Heavy and light chain swaps on an antibody Fv against a DUF4189 domain-containing protein

The surface that this antibody Fv covers is a patch of strands and loops near the end of the target chain, rich in tryptophan, with a few charged and polar residues at its margins. The target is a DUF4189 domain-containing protein from Actinomycetes, and the sequence shown may be one domain of it. Every structure and every outcome described here is computed: a structure prediction model's own judgement of the interface, not a laboratory assay, decides whether a variant counts as stronger or weaker.

Target sequence: MSVLATGALVVSGLALAPSAQAAVTDCPNESGYLCFWVNANYGGAMGKVSGNNTYWGNFTGGCNSTQRWNDCASAIRNEGLSCEAVVYEAANYGGSSWVINRDTQAADLTKWGKPSGGNWNDVISSNNWWCG

Starting Fv, heavy chain then light chain: VH: DVQLQESGPSLVKPSQTLSLTCSVTGDSVTKKGWSWIRKFPGNRLEYMGYVDFDGTSKYNPSLKSRISITRDTSKNQYYLDLNSVTTEDTATYYCANTVYGYWGQGTLVTVSA VL: DIVLTQSPATLSVTPGNSVSLSCRASQSINNNLHWYQQKSHESPRLLIKAASTLVSGIPSRFSGSGSGTDFTLSINSVETEDFGMYFCQQNYILLVTFGGGTKLEIK

Residues are numbered sequentially along each chain, not by an antibody scheme. In the starting model, the heavy chain sits over the end of the target. Tyr50 in CDR-H2 packs against the target's Trp130 and Gly132, Phe53 lies on Cys131, and Asn97 in CDR-H3 hydrogen-bonds through its side chain to the backbone of Cys131. The light chain covers the neighbouring tryptophans: Asn30 and Tyr92 both touch the target's Trp98, while Asn32 hydrogen-bonds to Trp98 and to the backbone of the target's Val99. Light Lys49, a framework residue, reaches Arg102 and Asp103. This design is the first template.

The first trial combines heavy V99N + light N32W, in CDR-H3 and CDR-L1. Predicted binding is weaker, and the template stays. Heavy Val99 had packed on the target's Glu84 and Trp130, and light Asn32 had supplied the two hydrogen bonds just described. Neither replacement is placed reliably by the model, so their new contacts cannot be read. A mismatch of polarity is a plausible reason, since a polar side chain replaces a greasy one while a large aromatic replaces a hydrogen-bonding amide, but the pair cannot be separated.

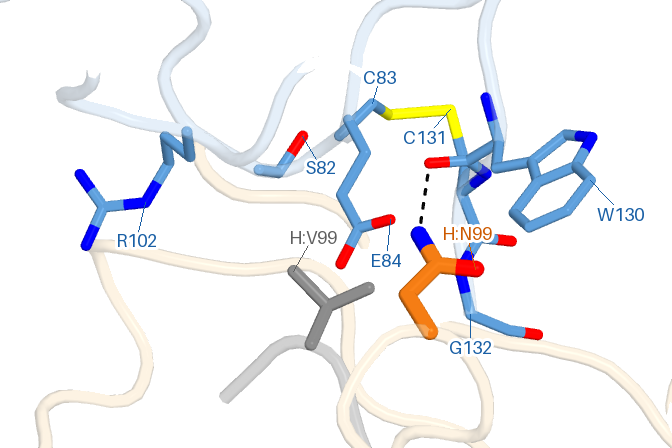
Close-up of heavy V99N, old side chain gray and new one orange, with target residues including Glu84, Trp130 and Cys131 in blue. The close-ups each come from a single predicted structure, whose polar contacts are dashed; the text goes by what most predictions agree on, which may be fewer bonds.

The second trial makes a single swap in CDR-H3, heavy N97T. The modelled interface deteriorates, and the template is again kept. Asn97 had held the backbone of the target's Cys131 with its side chain, and the model gives Thr97 no dependable position. Threonine is also polar but shorter, so it may not reach the same partner. Because nothing else changes, the loss belongs to this position.

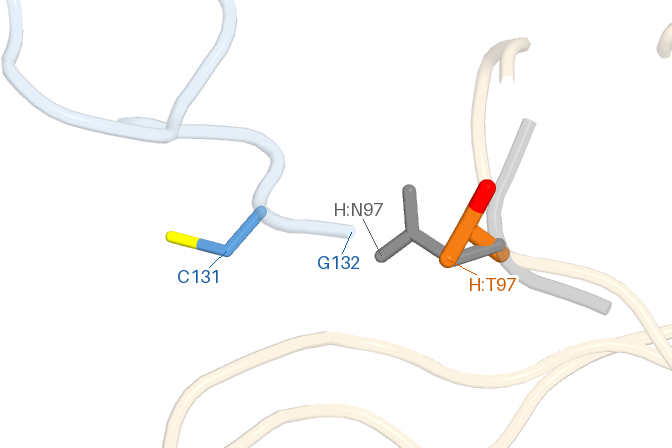
Close-up of heavy N97T beside the target's Cys131 and Gly132.

Next to it in CDR-H3, the third trial tests heavy T98L alone. Predicted binding is stronger, and Leu98 enters the template. Thr98 had made only marginal contact with the target's Trp130 and Gly132, whereas Leu98 packs on Trp130. Around it, the side chain of heavy Ser35 gains a hydrogen bond to the backbone of Gly132, and heavy Val99 now also packs on Cys131. The likely reason is that a larger, greasy side chain suits the tryptophan better than a small polar one.

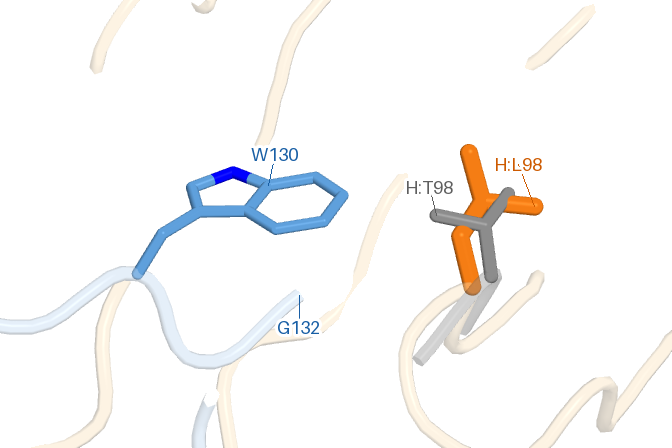
Close-up of heavy T98L beside the target's Trp130 and Gly132.

In the fourth trial, heavy G33S + light A50P alter CDR-H1 and CDR-L2. The modelled interface is essentially unchanged, so the swaps are not carried forward. Ser33 keeps the backbone-to-backbone hydrogen bond that Gly33 makes with the target's Cys131 and adds packing on Cys131 and Gly132; Pro50 now packs on the target's Thr104. Meanwhile light Lys49 gives up its hydrogen bond to the backbone of Arg102 and forms a salt bridge with Glu84. Gains and losses may roughly cancel, though the contacts do not prove it.

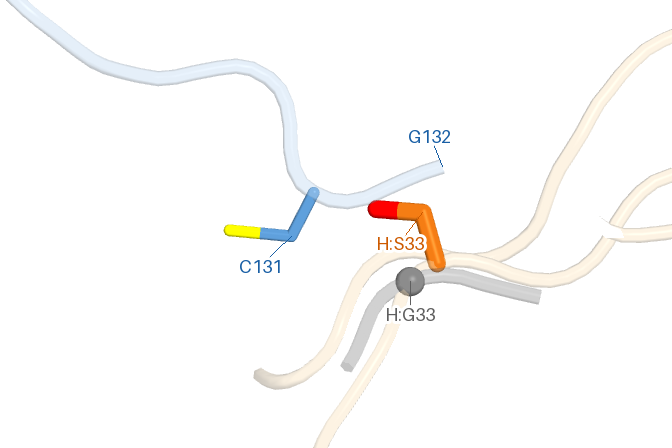
Close-up of heavy G33S beside the target's Cys131 and Gly132.

The fifth trial pairs heavy F53Y + light T53Q, one in each chain's second CDR. Predicted binding is stronger, and both swaps join the template. Tyr53 continues to pack on the target's Cys131, as Phe53 did. On the light chain, Thr53 had no lasting contact with the target, while the side chain of Gln53 hydrogen-bonds to the backbone of Asp103. Glutamine's longer, polar side chain offers a reasonable explanation for that new bond, but the trial does not show how much each swap contributes.

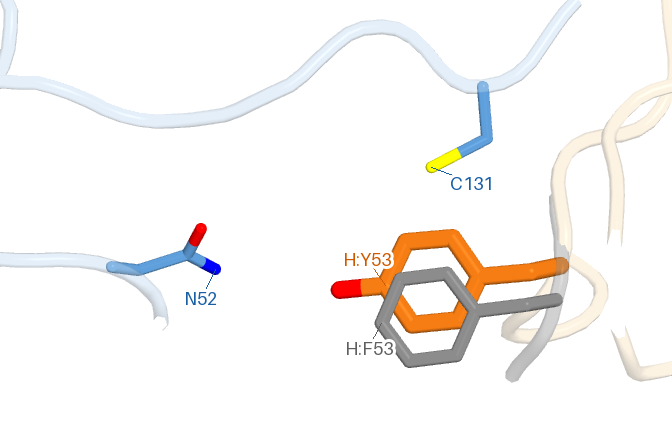
Close-up of heavy F53Y beside the target's Asn52 and Cys131.

Two tyrosines arrive in the sixth trial, heavy S35Y + light K49Y. The modelled interface deteriorates badly, and the template stands. The side chain of Ser35 had been bonded to the backbone of the target's Gly132, and that of Lys49 to the backbone of Arg102, despite the like charge of Arg102 nearby. The model cannot settle either tyrosine. At position 35, much greater bulk in place of a small side chain is a likely problem; the part played by losing the lysine remains open.

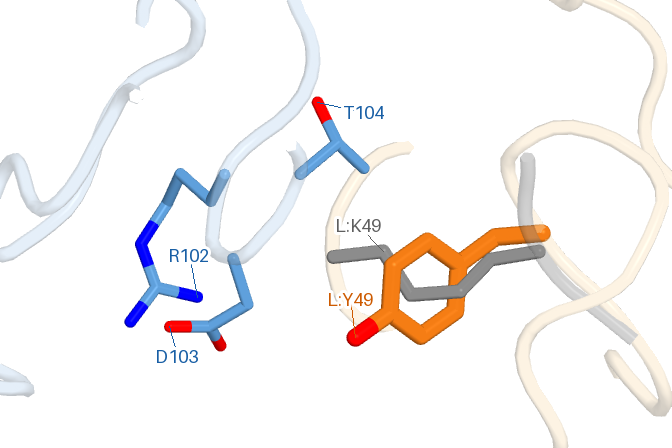
Close-up of light K49Y, laid onto the earlier design's pose, with the target's Arg102, Asp103 and Thr104.

The seventh trial stays on the light chain with N30R + Y92H, in CDR-L1 and CDR-L3. Predicted binding is far weaker, and neither swap is kept. Asn30 had packed on the target's Trp98 and Trp112 and bonded to the backbone of Gly113. Tyr92 had packed on Trp98 and Pro115, with hydrogen bonds to Val99 and Gly113 of the target. Both new residues lack a trustworthy placement. Arginine brings length and charge to a spot held by a compact neutral side chain, which may be part of the trouble.

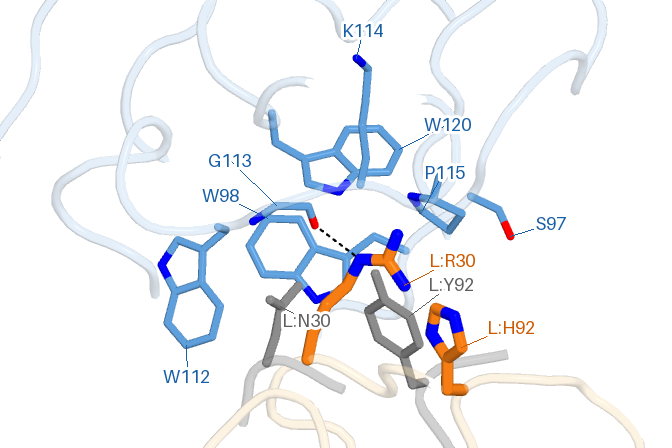
Close-up of light N30R and Y92H near the target's Trp98, Trp112, Gly113 and Pro115.

CDR-L3 changes again in the eighth trial, with light N91K + Y92L. The modelled interface is worse than the template's, which remains in place. Lys91 exchanges a hydrogen bond with the target's Asn101 for a salt bridge with Glu84 and still packs on Trp130. Leu92 keeps only the backbone-to-backbone hydrogen bond with the target's Val99, losing the contacts with Trp98, Pro115 and Gly113. The new salt bridge probably does not repay those losses, although the two swaps cannot be judged apart.

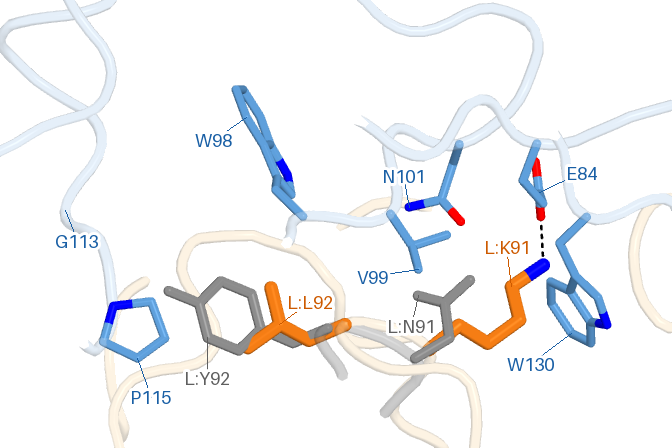
Close-up of light N91K and Y92L near the target's Glu84, Trp98, Asn101 and Trp130.

Both chains' first CDRs change in the ninth trial, heavy K32W + light N32Q. Predicted binding is much weaker, and the template is untouched. Heavy Lys32 had been only at the edge of contact with the target's Ser82 and Cys131, but light Asn32 had carried hydrogen bonds to Trp98 and to the backbone of Val99. Neither new side chain is positioned with confidence. Glutamine retains the amide on a longer side chain, so length may matter at light 32, but the heavy-chain tryptophan could equally be responsible.

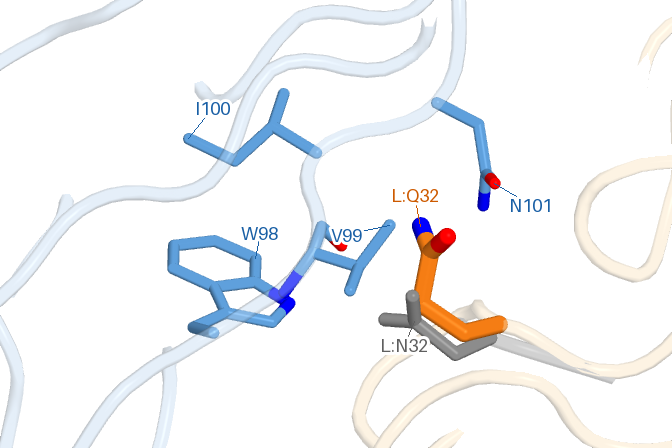
Close-up of light N32Q, laid onto the earlier design's pose, near the target's Trp98, Val99 and Asn101.

The tenth trial replaces two tyrosines, heavy Y100L + light Y92I. The modelled interface improves, and both swaps are carried forward. On paper, contacts are lost: Leu100 barely meets Arg102, where Tyr100 had packed on Ser82 and Arg102 and bonded to the backbone of Leu81. Ile92 gives up Pro115 and Gly113 but keeps its packing on Trp98 and the backbone-to-backbone bond with the target's Val99. Heavy Val99 also gains contact with Cys83. These contacts do not explain the improvement.

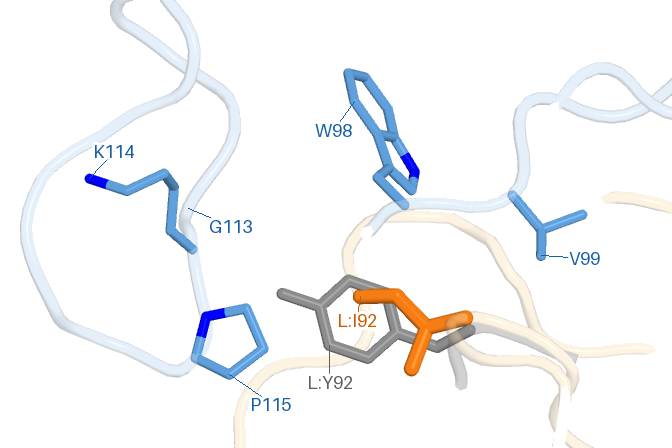
Close-up of light Y92I near the target's Trp98, Val99, Gly113 and Pro115.

The eleventh trial introduces heavy L98E + light H34N. Predicted binding falls sharply, and Leu98 and His34 stay. Leu98 had packed on the target's Trp130, while light His34 had only grazed Asn101. The model finds no convincing position for either replacement. A negative charge in place of a greasy contact with tryptophan is the likelier fault, though the light-chain swap is not excluded.

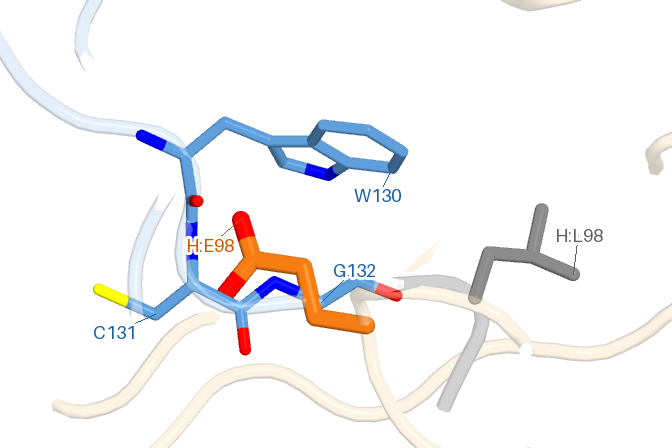
Close-up of heavy L98E, laid onto the earlier design's pose, near the target's Trp130, Cys131 and Gly132.

With heavy Y50F + light V96S, the twelfth trial changes CDR-H2 and CDR-L3. Predicted binding is stronger, and the template takes on both. Phe50 packs on the target's Trp130 just as Tyr50 did, so the aromatic contact survives without the hydroxyl. Ser96 loses Val96's contact with Trp130, and light Asn91 stops packing there too, but heavy Asp52 now packs on Trp130 and light Leu94 on the target's Val99. Which swap brings the benefit is not resolved.

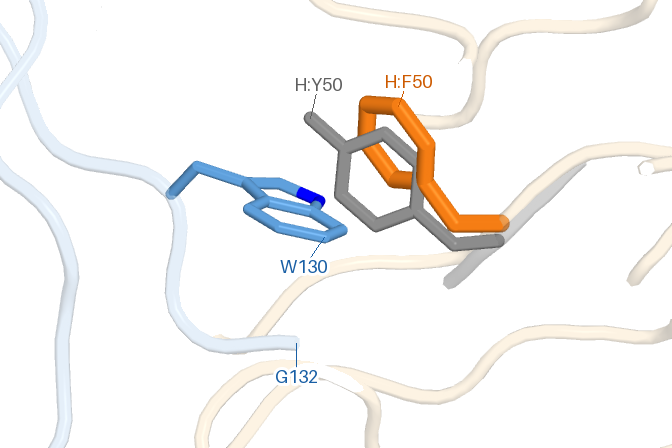
Close-up of heavy Y50F beside the target's Trp130 and Gly132.

Neighbouring CDR-H3 residues change together in the thirteenth trial, heavy L98K + V99F. The modelled interface deteriorates severely, and the template is retained. Leu98 had packed on Trp130 and shared a backbone-to-backbone hydrogen bond with Gly132; Val99 had touched a ring of target residues from Cys83 and Glu84 to Trp130 and Gly132. Neither substitute is modelled with certainty. Charge at 98 and extra bulk at 99 are both plausible causes, and the trial cannot divide them.

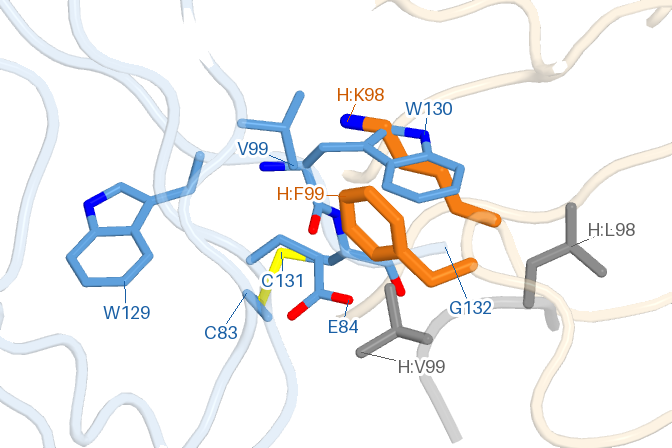
Close-up of heavy L98K and V99F, laid onto the earlier design's pose, near the target's Cys83, Glu84, Trp130 and Gly132.

The fourteenth trial returns to CDR-H2 with heavy F50V alone. Predicted binding is weaker, and Phe50 remains. Val50 packs on the target's Gly132 instead of Trp130. The contacts of Asp52 and Leu98 with Trp130 disappear as well, as does the hydrogen bond from heavy Tyr53 to Asn52. Valine is smaller and not aromatic, which probably leaves the tryptophan poorly covered.

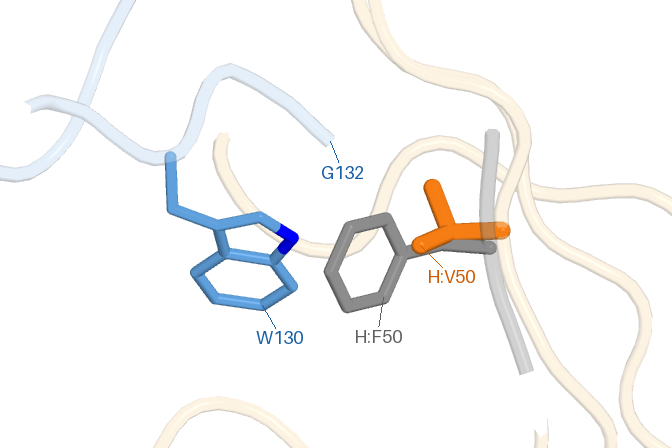
Close-up of heavy F50V beside the target's Trp130 and Gly132.

The overall best is therefore the design completed in the twelfth trial, with heavy Y50F + F53Y + T98L + Y100L and light T53Q + Y92I + V96S. Its predicted binding is far stronger than that of the starting Fv.

Final Fv, heavy chain then light chain: VH: DVQLQESGPSLVKPSQTLSLTCSVTGDSVTKKGWSWIRKFPGNRLEYMGFVDYDGTSKYNPSLKSRISITRDTSKNQYYLDLNSVTTEDTATYYCANLVLGYWGQGTLVTVSA VL: DIVLTQSPATLSVTPGNSVSLSCRASQSINNNLHWYQQKSHESPRLLIKAASQLVSGIPSRFSGSGSGTDFTLSINSVETEDFGMYFCQQNIILLSTFGGGTKLEIK

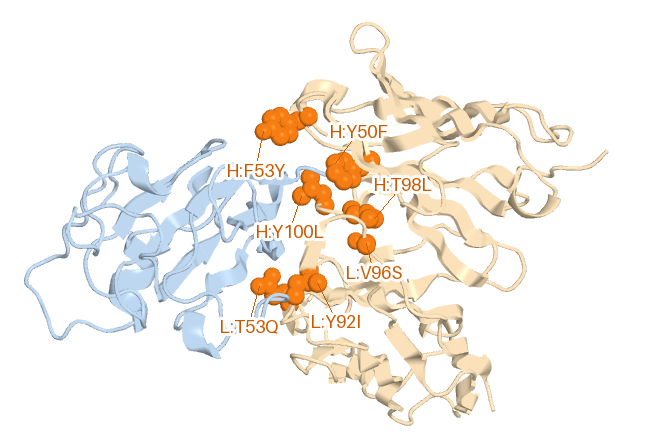
The whole final complex, target pale blue and binder pale orange, with side chains that differ from the start as orange spheres.

What the predictions favor is a greasy heavy-chain centre over the target's Trp130, framed by polar side chains that hold its backbone. The firmest lessons come from single swaps: asparagine rather than threonine at heavy 97, leucine rather than threonine at 98, and phenylalanine rather than valine at 50. Glutamate and lysine at heavy 98 both accompany large losses, so charge there is best avoided, even though each came with a second swap. Heavy 99 appears to want a modest greasy side chain, as asparagine and phenylalanine both fare poorly in pairs. A small residue looks prudent at heavy 35, and heavy 33 tolerates serine as well as glycine.

On the light chain, the predictions favor keeping asparagine at 30 and 32 and lysine at 49, where every swap tried belongs to a losing pair. At 92, isoleucine sits in a winning pair, while histidine and leucine sit in losing ones, so shape may matter as much as greasiness. Glutamine at 53 adds a polar hold on Asp103's backbone, and serine at 96 shows that direct contact there is not essential. Contact number alone is a poor guide: the loss of heavy Tyr100's contacts accompanies a gain, and a new salt bridge from light 91 does not prevent a loss.